Mutational analysis of a nanobody designed against spiro-conjugate synthase

The starting design is a 120-residue nanobody (VHH) that meets the spiro-conjugate synthase of Streptomyces rugosporus with all three CDR loops. CDR3 lies across the target's strands, while CDR1 and CDR2 sit against a neighboring helix and loops. The structures and all effects on binding are computed predictions, plausible but not measured.

Target sequence: MTTPQIDERAMEAGAAALQETIVDPGPLDVTALAVAAALAAGLHSAADDPAAALDKCIVLDELTEFAEKLVVHDRPGGIGTTVEYVEVYEDASGVRLGTATGNAVVLKMEPHMWQFHQSVSELADGSFEAVGVIDCTAMLRRMTQVLRVTGRSGRYAGKSGFMTLAISDPNQRPPHYSVQVVLC

Starting design: DVQLVESGGGLVQAGGSLRLSCAASGFTISDYFVYWGRQAPGKGREWVSDINPDTGETYYASSVKGRFTISRDNAKNTLYLQMNNLKPEDTALYYCVKAPLLGKEIRDVWGQGTQVTVSS

Computed backbone of the complex, before any changes:
Amino acid sequence: MTTPQIDERAMEAGAAALQETIVDPGPLDVTALAVAAALAAGLHSAADDPAAALDKCIVLDELTEFAEKLVVHDRPGGIGTTVEYVEVYEDASGVRLGTATGNAVVLKMEPHMWQFHQSVSELADGSFEAVGVIDCTAMLRRMTQVLRVTGRSGRYAGKSGFMTLAISDPNQRPPHYSVQVVLC
Amino acid sequence: DVQLVESGGGLVQAGGSLRLSCAASGFTISDYFVYWGRQAPGKGREWVSDINPDTGETYYASSVKGRFTISRDNAKNTLYLQMNNLKPEDTALYYCVKAPLLGKEIRDVWGQGTQVTVSS
Repeated sequence: MTTPQIDERAMEAGAAALQETIVDPGPLDVTALAVAAALAAGLHSAADDPAAALDKCIVLDELTEFAEKLVVHDRPGGIGTTVEYVEVYEDASGVRLGTATGNAVVLKMEPHMWQFHQSVSELADGSFEAVGVIDCTAMLRRMTQVLRVTGRSGRYAGKSGFMTLAISDPNQRPPHYSVQVVLC
Repeated sequence: DVQLVESGGGLVQAGGSLRLSCAASGFTISDYFVYWGRQAPGKGREWVSDINPDTGETYYASSVKGRFTISRDNAKNTLYLQMNNLKPEDTALYYCVKAPLLGKEIRDVWGQGTQVTVSS
């Protein structure tokens, strides 16, 4: 009796996309991200036909995100510091697409600062939630971070996937983030 | 107690060289994003250079690329900026900056700086 196997090509594509995030700066290959998101959502045929997987997924690419409002509640020593924020999404042309409202808590200060983030993004065609841990030290070093995304309403309802965040210029103030979202 | 102490500034003629140091105490410099910045008289602050301590990749403002070299010595907890072929427009207070990310915003912590003056 054979145990069902996870598709090794999809696992390798997902692992390669994550490895690129850790060691190389910038956005991920959206097809590989879509395959990973589709497999995580139980669409097991995605590894056999990556183009078809991309067609089944919603892909938001070339987004820019930056803070409009931010409130910090500092704790001595840093751990347990909380942050509340409202961010704006823009497309590549600078047109406003929507907002994200979220919060974070500092989990660890050294050797890397980790923050747990959760947010709700509201766009014209629906909403989605993002959650996960951001390695803020790595992100300032131009390493892409990945969050888990769940659709809440509209176009995104019933779908799940990933959001990537990359700070392309860690010296810009206020910082802007390149964002990709894939929901399948 | 977190401190960033810059040194190595001074008066130099155009075409000359200086090497700046930023010694960090109270934290491990390679655990954070730390960069060189400068502020010329009457001007805003300008980022100059940073280095990724994990990969060794270096980044420079276009105005200094090819002339300045950033490096670090982890054993001394120190960041360096080698400045060659200095120009009068390089005259500025040079400082290193610790830049923790809190939420989605960066809260810079500044050193006191070291003055570089380039005469023509």

Numbering is sequential along each chain and follows no antibody scheme. In binder CDR3, L101 and G103 form backbone hydrogen bonds to target Q115, and K104, R107 and D108 form salt bridges. In binder CDR2, D50 and D54 pair with target R142 and R141, respectively. Each variant is compared with the baseline, the best design up to that point. Mutated residues always belong to the binder, and the residues they contact belong to the target.

The first variant is P100->F/E105->Q in CDR3, where P100 grazes M113 and L140, and E105 rests on L70. It ranks higher and becomes the baseline. F100 packs against M113, and Q105 reaches A67 as well as L70. Fuller packing or the removal of a charge beside nonpolar residues could account for the gain, but the two effects are not separated.

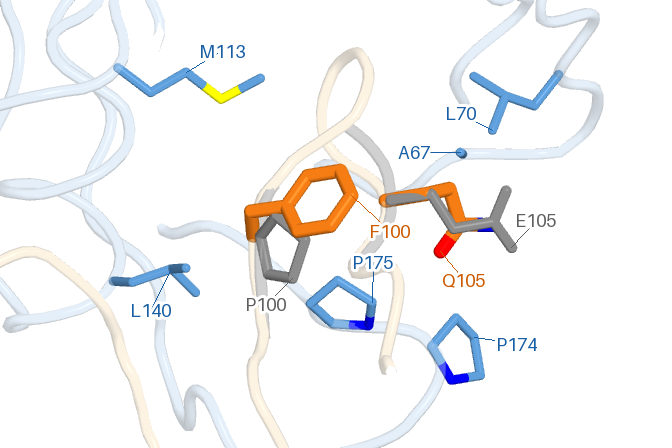
P100->F/E105->Q, with old side chains in gray, new ones in orange, and target residues including A67, L70 and M113 in blue. Each close-up shows one of several predicted models, with close polar atoms joined by dashes; the description keeps to bonds found in a majority of the models.

F33->H/A99->W alters a CDR1 ring that lies against L140 and P170, and a small CDR3 residue in marginal contact with L140 and R173. The pair is computed to be strongly unfavorable. The binder shifts, with H33 touching L18 and L140, and W99 touching M11 and L18. The bulk of tryptophan, the greater polarity of histidine, or both may disturb the original fit.

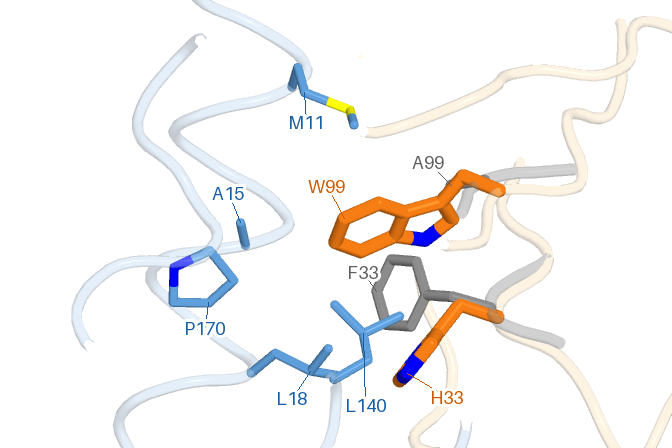
F33->H/A99->W near target M11, L18, L140 and P170, with the old binder overlaid on the new pose.

In E57->N/F100->D, CDR2 residue E57 has no stable partner, and F100 contacts M113. The ranking is essentially unchanged, so the baseline stays. N57 also lacks a partner, and D100 still contacts M113, which suggests that position 100 does not require an aromatic ring.

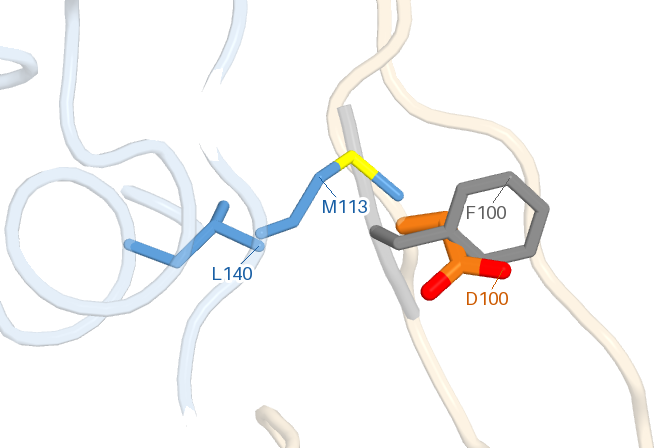
F100->D beside target M113 and L140.

D54->I/Q105->F/R107->K replaces the salt-bridge partners of target R141 and D74, along with the glutamine on A67 and L70. The result is computed to be neutral. Both salt bridges disappear: I54 touches E20 instead, and K107 makes no lasting contact. F105 adds K69. Either these ion pairs contribute little, or the new packing offsets their loss.

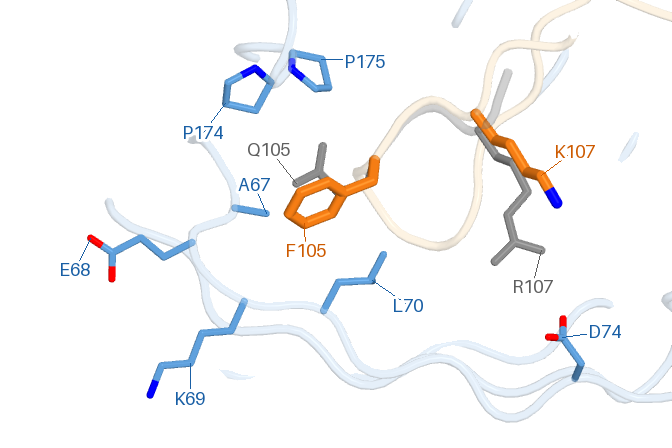
Q105->F/R107->K with target A67, K69, L70 and D74.

L101->F enlarges a CDR3 side chain that sits against the helix residues C136, M139 and L140. This variant ranks lower. F101 keeps those contacts and the backbone bond to Q115, and adds I167 and Y177. However, binder K104 loses its salt bridge to E87 and its contact with H117, and binder I106 leaves P170. The larger ring probably gains its contacts at the expense of the rest of the loop.

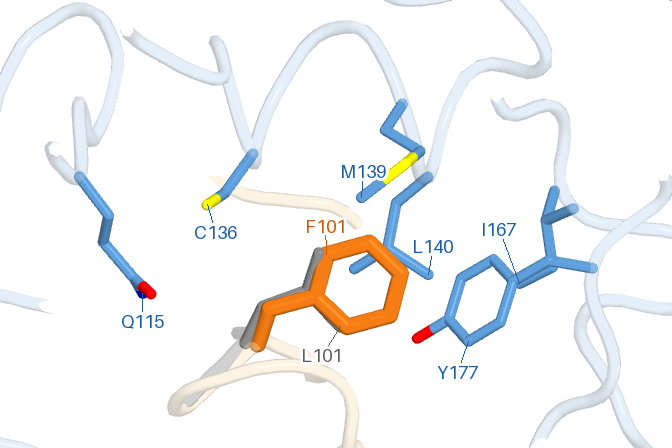
L101->F among target C136, M139, L140, I167 and Y177.

Y59->Q changes a CDR2 tyrosine that leans on R142, and it ranks level with the baseline. Q59 hydrogen-bonds to the same arginine, while the salt bridges from binder D50 to R142 and from binder K104 to E87 are lost. The gain and losses may roughly cancel.

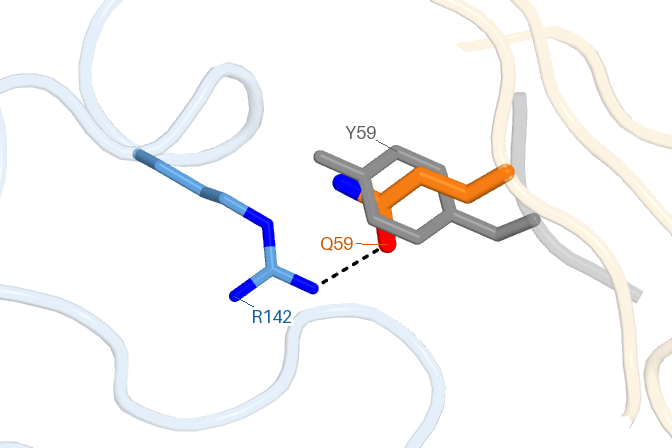
Y59->Q next to target R142.

K104->W/I106->Q changes two extensively engaged CDR3 residues. K104 pairs with E65 and E87 and touches H117, L165 and Y177, while I106 contacts L140, P170, R173 and P175. The computed effect is negligible. W104 hydrogen-bonds to Y85, reaches I134 and M139, and keeps the backbone bond to Y177, whereas Q106 retains only L140. The site around position 104 is both acidic and hydrophobic, so aromatic packing may stand in for charge pairing.

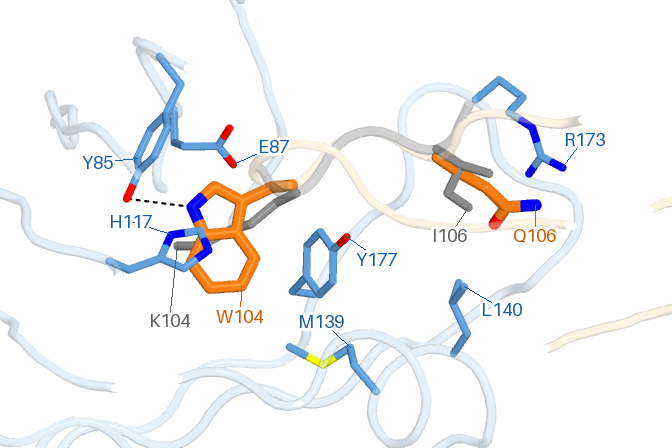
K104->W/I106->Q with target Y85, E87, M139, L140 and Y177.

F33->P/D54->G/D108->E affects the ring on L140 and P170 and the aspartates paired with R141 and R173. It ranks far lower. The binder moves, bringing P33 against L18, E20 and L140 and placing E108 on A10, while G54 has little contact. As with the earlier histidine variant, loss of F33 accompanies a displaced pose, although the other mutations may share responsibility.

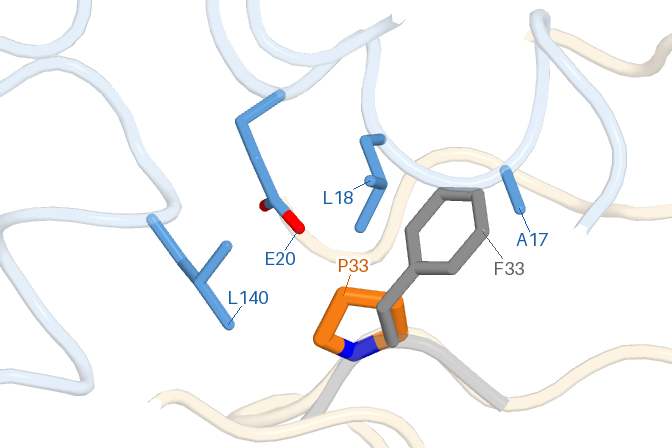
F33->P near target A17, L18, E20 and L140, with the old binder superimposed on the new pose.

Q105->F/D108->E revisits the residues that contact A67 and L70 and pair with R173. It is computed to be neither favorable nor unfavorable. F105 extends to E68 and K69, and E108 preserves the salt bridge, though binder I106 loses L140 and P170. Glutamate is tolerated here, so it is unlikely to explain the preceding drop by itself.

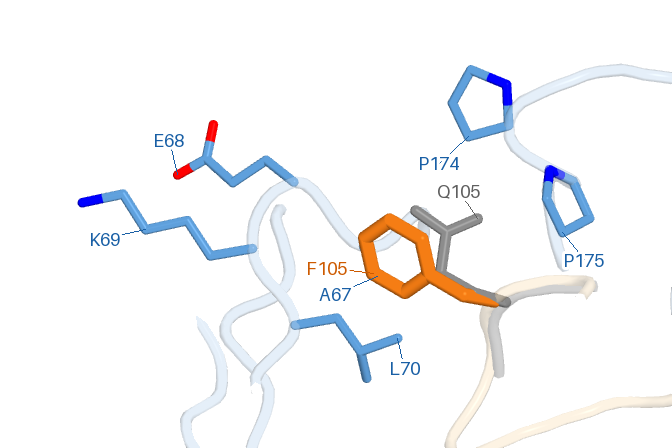
Q105->F along target A67, E68, K69 and L70.

A99->G removes a methyl group that only brushes L140 and R173. The mutation is computed to be favorable and joins the baseline. G99 remains in faint contact with L140 and nothing new forms, so the contacts do not explain the gain. Extra room or backbone freedom may help CDR3 settle, which would also fit the poor result of the variant containing W99.

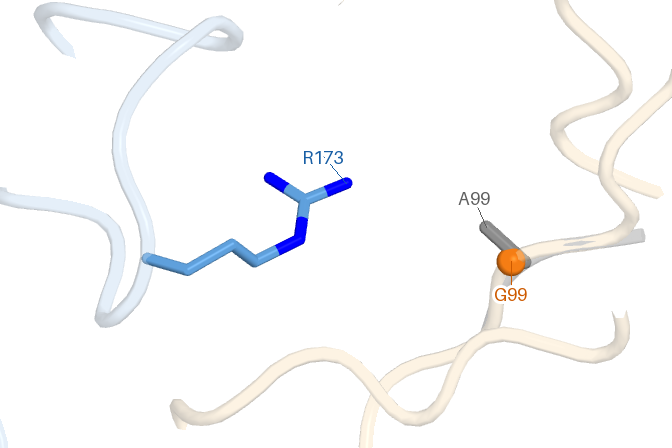
A99->G near target R173.

D31->N/P53->Y/I106->M spans all three CDRs. D31 touches P111 and lies near the like-charged E110, P53 rests on R141, and I106 contacts L140, R173 and P175. The variant ranks higher, and all three mutations carry forward. N31 keeps P111 without the charge conflict, Y53 hardly reaches R141, and M106 has the same partners as isoleucine. Relief of repulsion is a plausible cause, but no variant isolates it.

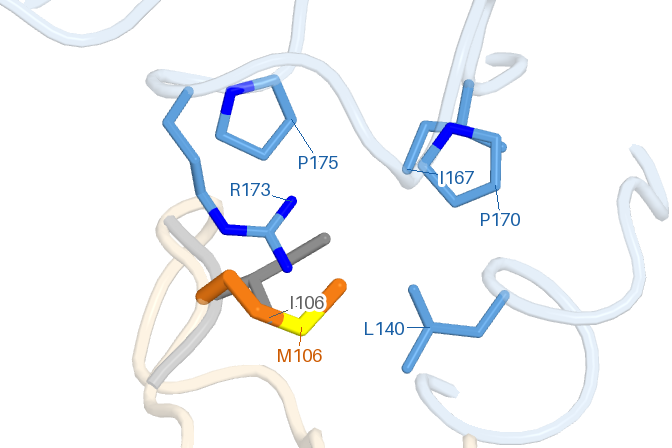
I106->M among target L140, P170, R173 and P175.

In F33->Y/K104->G, F33 contacts L140, P170 and N171, while K104 pairs with E65 and E87 and lies against Y85, L165 and Y177. The variant ranks about the same and is not retained. Y33 holds L140 and P170, and G104 keeps only its backbone bond to Y177. Binder F100, L101 and M106 gain contacts that may compensate, and the backbone at position 104 may matter more than its side chain.

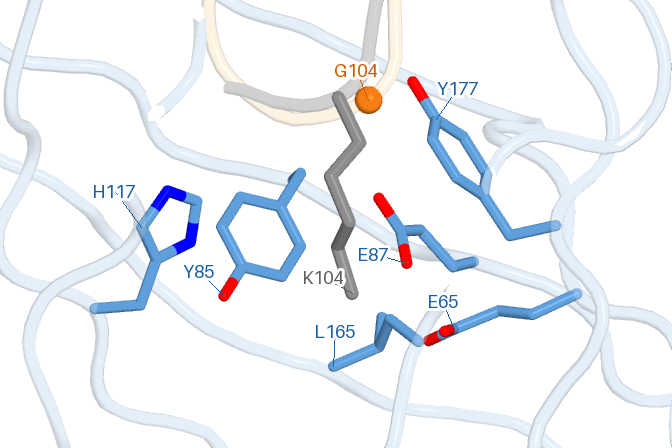
K104->G with target E65, Y85, E87 and Y177.

Y59->W substitutes a larger ring for the tyrosine on R142. No clear change in rank follows. W59 lies on the same arginine, while binder N52 loses its hydrogen bond to the R141 backbone. Together with the glutamine result, this points to a permissive position.

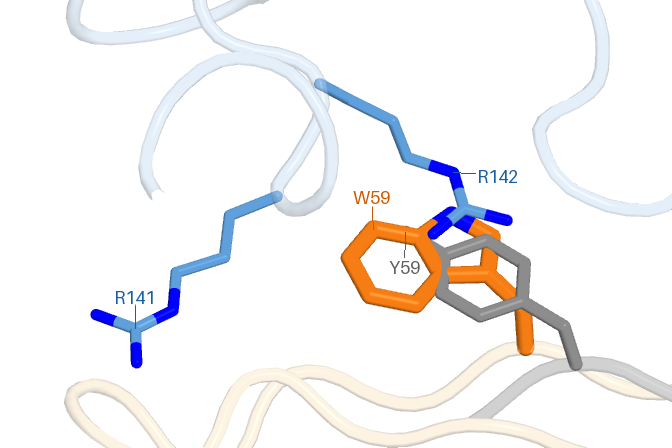
Y59->W beside target R141 and R142.

L102->P/Q105->G alters the CDR3 leucine on V72 and the glutamine on A67 and L70. The combination is computed to be highly unfavorable. P102 still touches V72, but G105 only skims L70, P175 and Y177. Lost packing may be responsible, or the loop may be distorted by restricting its backbone at one point and loosening it at another.

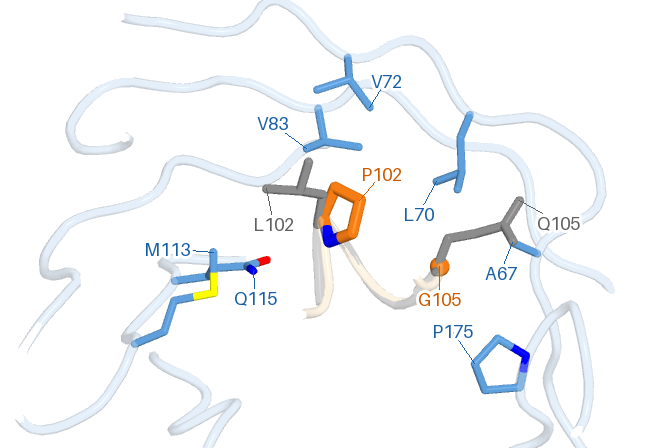
L102->P/Q105->G with target A67, L70, V72 and P175.

G103->L adds a side chain where glycine forms a backbone hydrogen bond to Q115. It ranks much lower than the baseline. L103 keeps that bond and presses against T81, T82, V83, A104, V105 and V106, while binder W47 and D50 lose their hydrogen bonds to N171. The likely reason is that the loop lies too close to the target here to admit leucine without straining other parts of the interface.

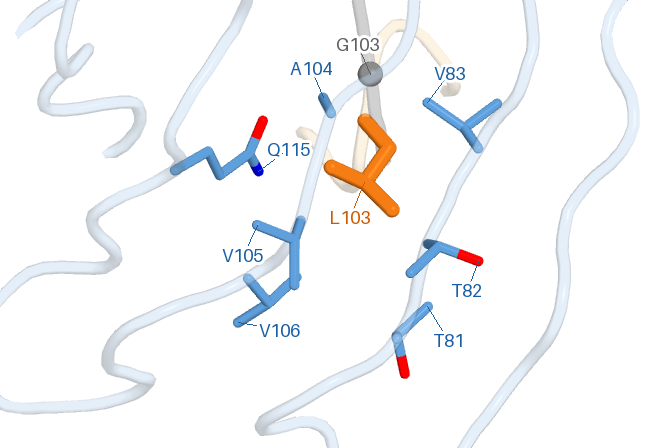
G103->L against target T81, V83, V106 and Q115.

The best design overall carries D31->N/P53->Y/A99->G/P100->F/E105->Q/I106->M. It ranks far higher than the starting design, and its interface is predicted with confidence.

Final design: DVQLVESGGGLVQAGGSLRLSCAASGFTISNYFVYWGRQAPGKGREWVSDINYDTGETYYASSVKGRFTISRDNAKNTLYLQMNNLKPEDTALYYCVKGFLLGKQMRDVWGQGTQVTVSS

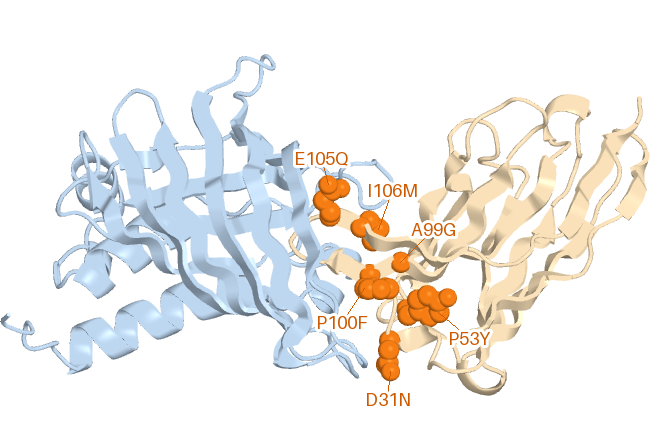
The final complex, with the target in pale blue, the binder in pale orange, and side chains that differ from the start as orange spheres.

The predictions favor a binder whose CDR3 lies close to the target's strands, with backbone hydrogen bonds from positions 101 and 103 to target Q115 and from 104 to target Y177. The clearest preferences come from single mutations: glycine over alanine at 99, leucine over phenylalanine at 101, and glycine over leucine at 103. Combined mutations suggest, less firmly, phenylalanine or tyrosine at 33 and a hydrophobic residue such as methionine at 106, both against target L140. They also suggest a neutral residue at 31 beside target E110, and an uncharged side chain at 105 long enough to reach target A67 and L70.

Binder D50, D54, K104, R107 and D108 complement the target's charges, although several of their salt bridges can be traded for other contacts at little predicted cost. Positions 57, 59, 100 and 104 tolerate the substitutions tried. The predictions argue against added bulk at 101 and 103, and against combinations that place histidine or proline at 33, tryptophan at 99, or proline at 102 with glycine at 105. On this surface, preserving the fit of CDR3 appears to matter more than adding contacts.